# Reading a minibinder interface, one mutant at a time

The target is a carrier domain-containing protein from Actinoplanes utahensis.

Target sequence: MGMGEAQPTEEAVLAMWAGILPHSPGPGVDFFDAGGQSLHLVQFLQQVYQRYRVDLEVTELFAEEFTARRAAAVIARAMEADAEVDDLADRLADLPEEEVMALLSDQTVEG

Starting binder sequence: SKAERAMEDLLLALLELAENGDDEEAAELFRRYSGQFRRFIEESDEDNEPLARALREAERKFEENNA

Predicted complex (target, then binder):
């Protein structure tokens, strides 16, 4: 069972949903069509944080059908965004205060 | 919009979870996601009154009860 090596794959998401929902959804089935309710969504978001240490962009998650494949892509994007923020924070720690102020004022996210 | 409805439903689910005795978990999740809800309302050109009302209710519930 090596699926939990912090890789946000469709298979990993399906495994999470199988533990949350009363019935395992098939590939490509929308979370809510599989019987998911908002309370099950809360559980999913909590498990995502516990496993991947990220919060998801909810607008991205619900922009299209909420399938396991799309959810995995949203998780991956959130992990990439966190890595970019951590890299920025490391760079800011090395910069003079005036350059830090300029970067923070811009608020443009790299990525 | 779908995103607005989903956010409102999520907020209502957090409030329901707190009523069922899991208020620490609900409050933590609310804390982690509340900025997204505020950002969506501020950036939207549409009237998001149902979402804004749900957000205010959740803020009252979770920011005072989990100090």
């Amino acid at each position: 069972m090596g699926m939990g090596e912090a890789q946000p794959t469709e298979e990993a998401v399906l495994a999470m949903w199988a533990g949350i929902l009363p019935h395992s959804p098939g590939p490509g089935v929308d979370f809510f069509d599989a019987g998911g309710q908002s309370l099950h969504l809360v559980q999913f978001l909590q498990q995502v944080y516990q496993r991947y240490r990220v919060d998801l962009e909810v607008t991205e998650l619900f922009a299209e059908e909420f399938t396991a494949r799309r959810a995995a892509a949203v998780i991956a994007r959130a992990m990439e965004a966190d890595a970019e923020v951590d890299d920025l924070a490391d760079r800011l720690a090395d910069l003079p205060e005036e350059e830090v102020m300029a970067l923070l004022s811009d608020q443009t996210v790299e990525g | 919009s779908k995103a607005e409805r989903a956010m409102e439903d999520l907020l209502l689910a957090l409030l329901e979870l707190a009523e069922n005795g899991d208020d620490e978990e609900a409050a933590e999740l609310f804390r982690r996601y509340s900025g997204q809800f505020r950002r969506f309302i501020e950036e939207s050109d549409e009237d998001n009154e149902p979402l804004a009302r749900a957000l205010r209710e959740a803020e009252r519930k979770f920011e005072e009860n989990n100090a």

Every structure here is a computer model, and every binding outcome is predicted from those models rather than measured.

## Mutant 1

This mutant has tyrosine in place of the binder's Glu16, glutamine in place of Glu25, lysine in place of Arg32 and leucine in place of Tyr33. In silico, its affinity declines sharply relative to the incumbent, the best design so far, which here is the starting binder.

No reliable pose emerges, so only the old contacts offer clues. Glu16 and Glu25 merely graze the target. Arg32 forms a salt bridge with target Asp55 and a hydrogen bond with target Tyr49, while Tyr33 lies against target Leu45, Asp55, Leu56 and Val58. Disturbing this pair is the likeliest cause.

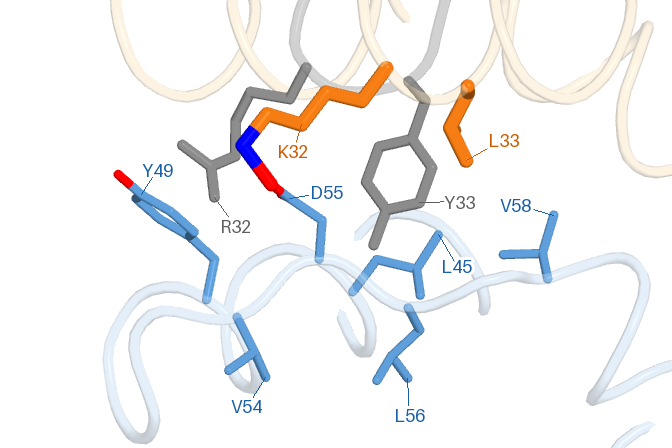
Leucine in place of Tyr33 and lysine in place of Arg32, with old side chains gray, new ones orange, and target residues, including Leu45, Tyr49 and Asp55, blue. Throughout, dashed lines are the polar contacts of just the one model drawn; the description keeps to bonds found in a majority of the models.

## Mutant 2

When it comes to aspartate in place of the binder's Glu46, predicted binding stays about where it was. Neither acid makes lasting contact with the target from this loop position.

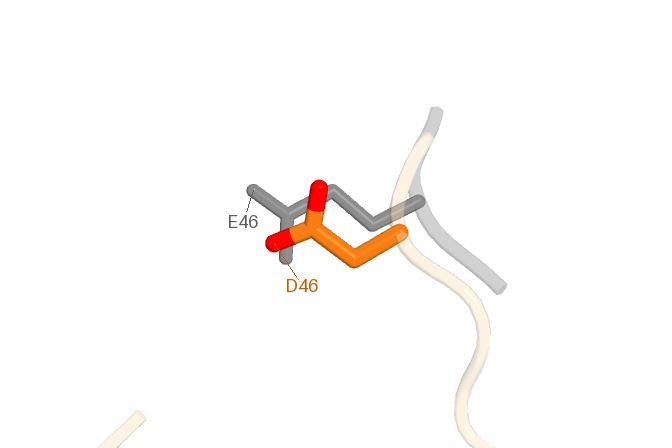
Aspartate in place of Glu46, with no target residue near enough to draw.

## Mutant 3

In terms of predicted binding, phenylalanine in place of the binder's Tyr33 is a step backward. The ring still meets target Leu45 and Val58, but without its hydroxyl it loses the hydrogen bond to the target's Leu56 backbone. Binder Arg32 also loses its bond to target Tyr49. This site apparently rewards a polar anchor as well as bulk.

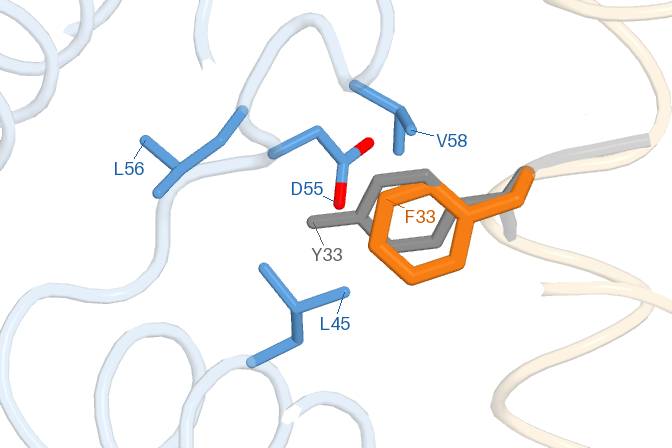
Phenylalanine in place of Tyr33, beside target Leu45, Asp55, Leu56 and Val58.

## Mutant 4

The computed verdict on asparagine in place of the binder's Ala13 is reduced binding. Both residues rest against target Ser38, so the larger, polar side chain gains nothing, and the bond from binder Arg32 to target Tyr49 disappears. Space may be tight, though the contacts do not settle the cause.

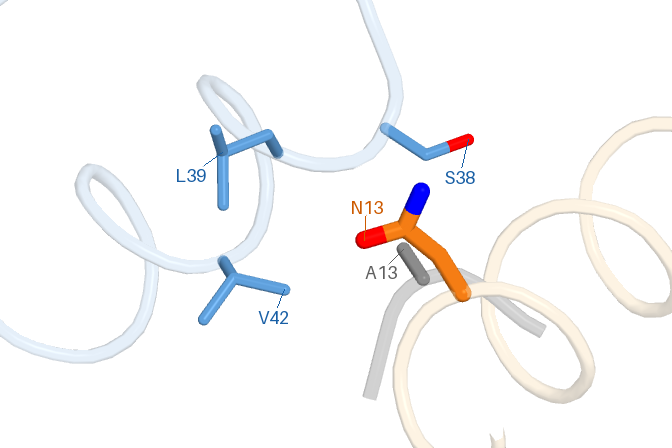
Asparagine in place of Ala13, near target Ser38, Leu39 and Val42.

## Mutant 5

When introduced together, arginine in place of the binder's Lys2, methionine in place of both Ala3 and Ala6, and proline in place of Glu24 improve predicted binding. This mutant becomes the incumbent.

Ala3 touched target Thr59, whereas Met3 reaches target Phe62. Met6 keeps alanine's contact with Phe62 and adds target Phe32. Binder Met7 and Leu10 also settle against Phe62, while Arg2 and Pro24 make no steady contact. Better burial of this aromatic patch plausibly outweighs losses elsewhere, including binder Arg32's hydrogen bond, but no single replacement can claim the credit.

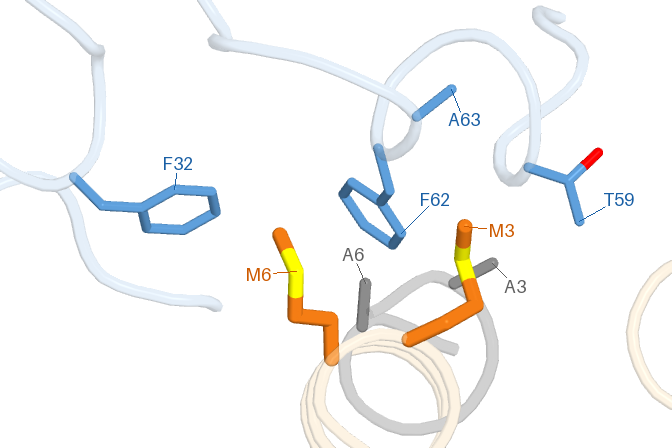
Methionines in place of Ala3 and Ala6, near target Phe32, Thr59, Phe62 and Ala63.

## Mutant 6

If we introduce tyrosine in place of the binder's Leu17, the model shows tighter binding, and the replacement is carried forward.

Leucine only brushes target Val42 and Gln46. Tyrosine lies against both and hydrogen-bonds to Gln46, while binder Glu25 gains a bond to target Gln50. A ring with a polar tip seems suited to this boundary between greasy and polar surface.

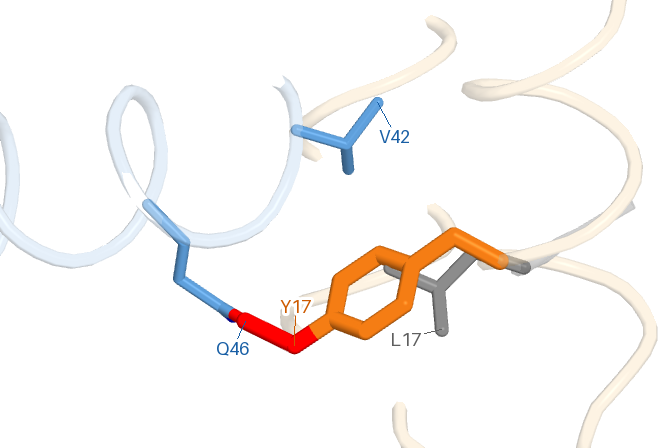
Tyrosine in place of Leu17, beside target Val42 and Gln46.

## Mutant 7

Here the binder has valine in place of Ala27, arginine in place of Asn65 and phenylalanine in place of Asn66. In silico, affinity improves, making this the incumbent. None of these positions steadily touches the target before or after, so the contacts leave the gain unexplained.

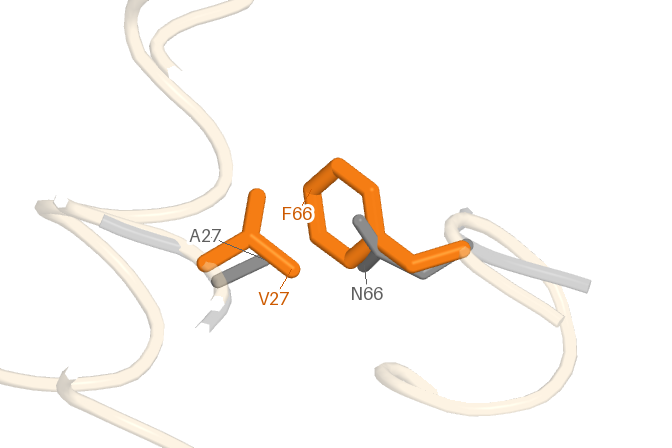
Valine in place of Ala27 and phenylalanine in place of Asn66, with no target residue close enough to show.

## Mutant 8

When it comes to methionine in place of the binder's Glu16, histidine in place of Tyr17 and tryptophan in place of Tyr33, predicted binding holds roughly steady. The incumbent stays.

Met16 makes no lasting contact. His17 keeps the hydrogen bond to target Gln46 but covers less surface. Trp33 reaches target Leu61 and bonds to target Asp55 instead of the Leu56 backbone. Both new rings can donate hydrogen bonds, which may explain the tolerance, although gains and losses could also cancel.

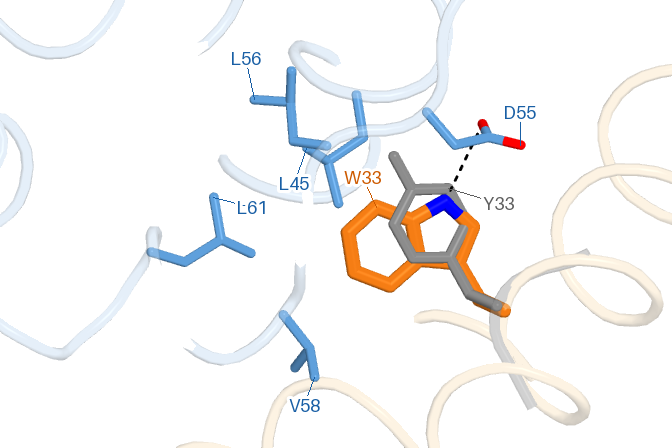
Tryptophan in place of Tyr33, among target Leu45, Asp55, Leu56, Val58 and Leu61.

## Mutant 9

This binder carries phenylalanine in place of Leu15, glycine in place of Asp22, leucine in place of Phe37 and arginine in place of Glu42. In terms of predicted binding, it is neither a gain nor a loss. The old residues make no steady target contact, and of the new ones only Leu37 grazes target Val58.

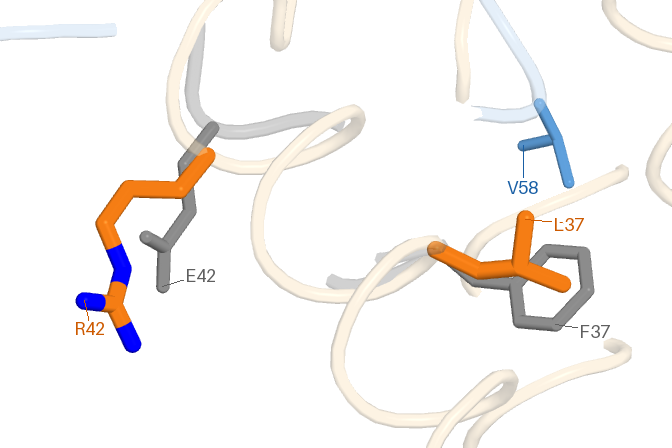
Leucine in place of Phe37 and arginine in place of Glu42, with target Val58.

## Mutant 10

The computed verdict on alanine in place of the binder's Met6 is essentially unchanged binding. Alanine gives up target Phe32 but still touches target Phe62. The reach to Phe32 thus looks dispensable, suggesting that mutant 5 did not depend on Met6 alone.

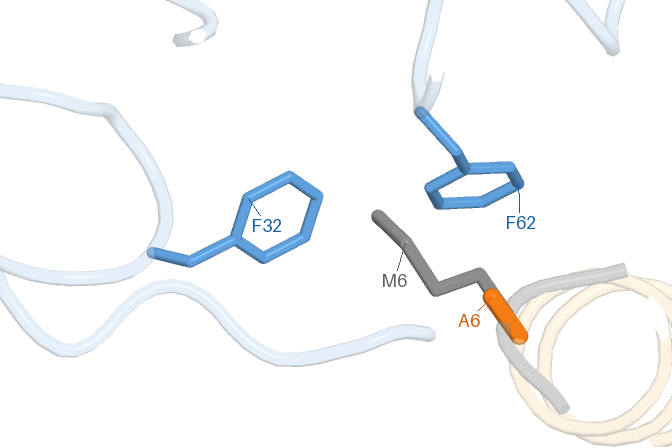
Alanine in place of Met6, beside target Phe32 and Phe62.

## Mutant 11

When introduced together, valine in place of the binder's Met7, isoleucine in place of Leu14, aspartate in place of Glu25 and valine in place of Phe40 severely impair predicted binding.

Met7 spans target Val58, Thr59 and Phe62, and valine holds none of them. Asp25 loses the hydrogen bond to target Gln50, Val40 only skims target Thr59, and Ile14 still meets target Val42. Shortening several side chains probably leaves the interface underfilled, with position 7 a leading but unproven suspect.

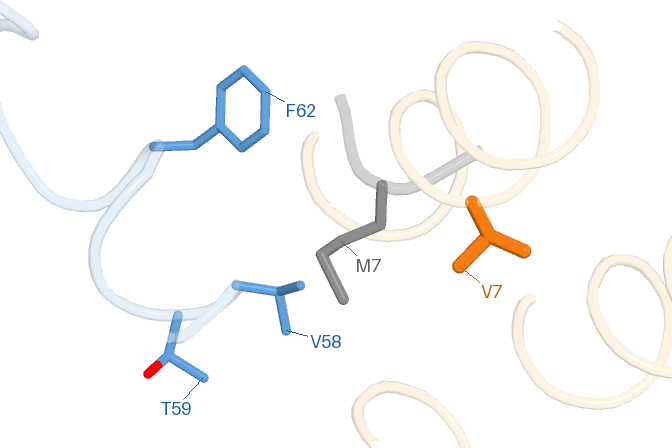
Valine in place of Met7, near target Val58, Thr59 and Phe62.

## Mutant 12

If we introduce glutamine in place of both the binder's Met6 and Arg39, valine in place of Leu14 and isoleucine in place of Phe40, the model shows steady binding.

Gln6, Val14 and Ile40 retain target Phe62, Val42 and Thr59, respectively. Gln39 gives up the salt bridge to target Glu57 at no evident net cost, perhaps because water already competes for such charges.

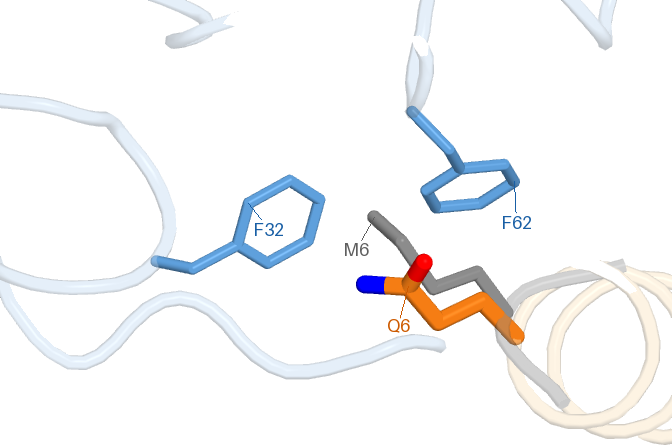
Glutamine in place of Met6, near target Phe32 and Phe62.

## Mutant 13

This binder has phenylalanine in place of Leu14, glutamate in place of Leu29 and serine in place of Tyr33. In silico, affinity falls far below the incumbent's.

The binder shifts, and Phe14 lands on target Phe32 and Ser38 rather than Val42. Glu29 abandons target Leu45 and Gln46, and Ser33 loses tyrosine's contacts. A charge and a small polar group are probably poor covers for the hydrophobic surface around target Leu45.

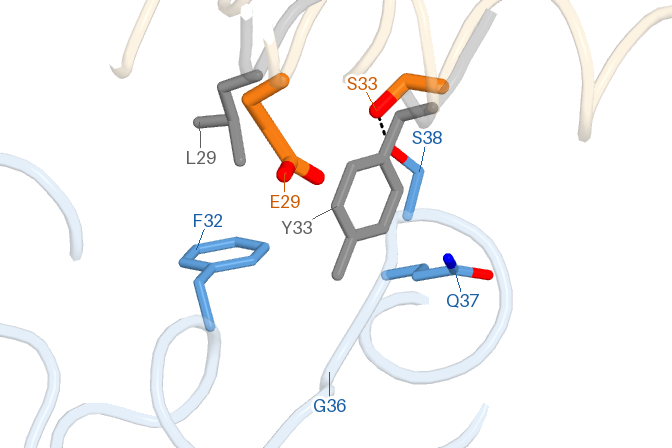
Serine in place of Tyr33 and glutamate in place of Leu29, with the old binder overlaid on the new pose near target Phe32, Gly36, Gln37 and Ser38.

## Mutant 14

When it comes to phenylalanine in place of the binder's Leu10, isoleucine in place of Leu14 and leucine in place of Tyr33, predicted binding gets worse.

Phe10 trades target Phe62 for Val42, which Ile14 now scarcely reaches. Leu33 keeps only target Asp55 and cannot supply tyrosine's hydrogen bond. That echoes mutant 3, although binder Tyr17 also loses its hold on target Gln46, bonding instead to Gln43 and the Leu39 backbone.

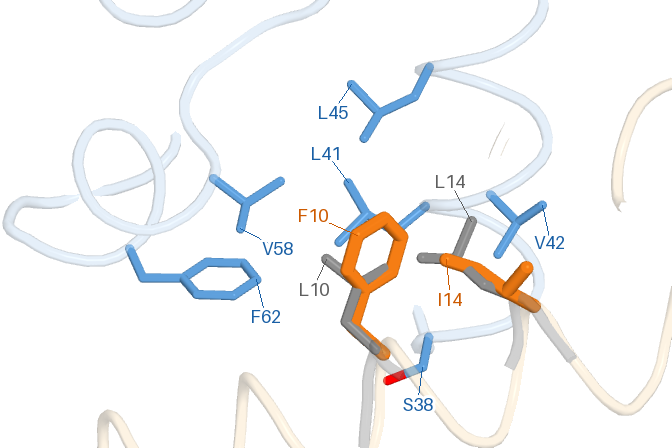
Phenylalanine in place of Leu10 and isoleucine in place of Leu14, near target Leu41, Val42, Leu45, Val58 and Phe62.

## Mutant 15

Here the binder has tyrosine in place of Leu10, arginine in place of Glu16 and phenylalanine in place of Leu29. In terms of predicted binding, this is a large step backward.

Tyr10 also exchanges target Phe62 for Val42, Phe29 adds Val42 to leucine's contacts, and Arg16 makes no steady contact. So little is lost that the contacts hardly explain the drop. Crowding, or burial of an unpaired hydroxyl, may contribute.

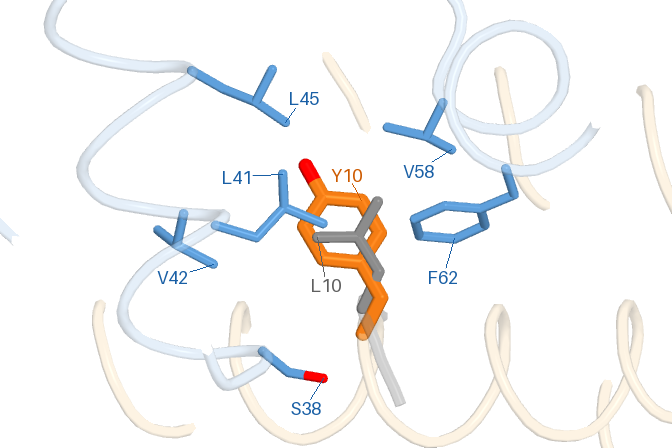
Tyrosine in place of Leu10, among target Leu41, Val42, Leu45, Val58 and Phe62.

## Mutant 16

The computed verdict on tyrosine in place of the binder's Phe40 is binding about equal to the incumbent's. Either ring rests on target Thr59, and the hydroxyl finds no target partner.

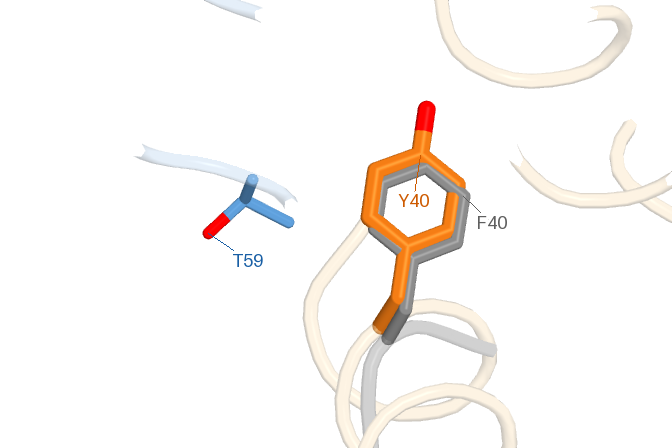
Tyrosine in place of Phe40, beside target Thr59.

## Mutant 17

When introduced together, valine in place of the binder's Met3, leucine in place of Arg32 and glutamate in place of Tyr33 greatly impair predicted binding.

The model cannot place this binder reliably. Valine has less reach than Met3, which touched target Thr59 and Phe62. Leucine cannot form the salt bridge to target Asp55, and glutamate would bring a like charge near that acid, so the changes may compound.

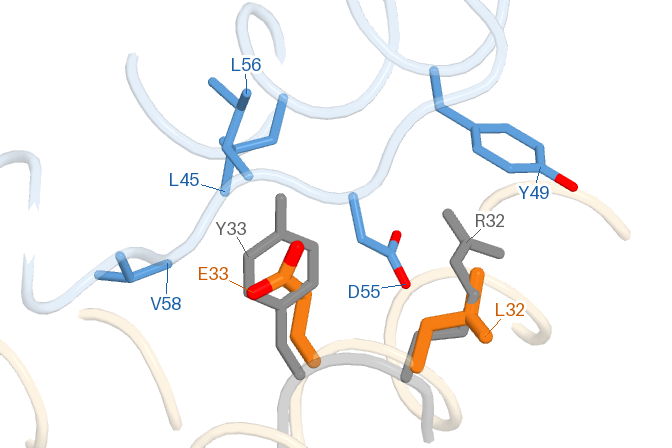
Glutamate in place of Tyr33 and leucine in place of Arg32, with target Leu45, Tyr49, Asp55, Leu56 and Val58.

## What this target asks of a binder

The best design is mutant 7, which also carries the replacements from mutants 5 and 6. It is predicted to bind far better than the starting binder, with a confidently modelled interface.

Final binder sequence: SRMERMMEDLLLALLEYAENGDDPEAVELFRRYSGQFRRFIEESDEDNEPLARALREAERKFEERFA

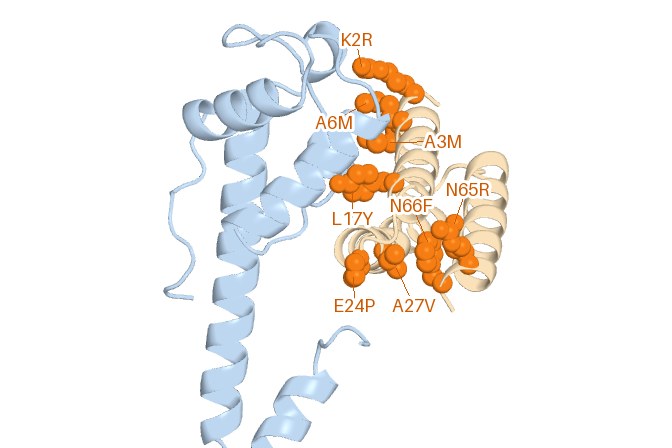
The final complex, with the target pale blue, the binder pale orange and side chains that differ from the start as orange spheres.

The predictions favor aliphatic cover for the target's hydrophobic surface: binder Met3 and Met7 around target Thr59 and Phe62, Leu10 against target Leu41, Leu45, Val58 and Phe62, and Leu29 on target Leu45. Alanine suits binder position 13 better than asparagine.

They also favor hydrogen-bonding rings at binder positions 17 and 33, with tyrosines engaging target Gln46 and the Leu56 backbone. Binder Arg32 pairs with target Asp55, Glu25 with target Gln50, and Gln36 with the target's Leu56 and Val58 backbone, though none is tested alone. Binder positions 6, 39 and 40 allow some latitude.

The predictions disfavor removing the ring or the hydrogen-bond donor at binder position 33. On the weaker evidence of combined replacements, they also disfavor shortening Met7 or putting aromatic rings at binder positions 10, 14 and 29.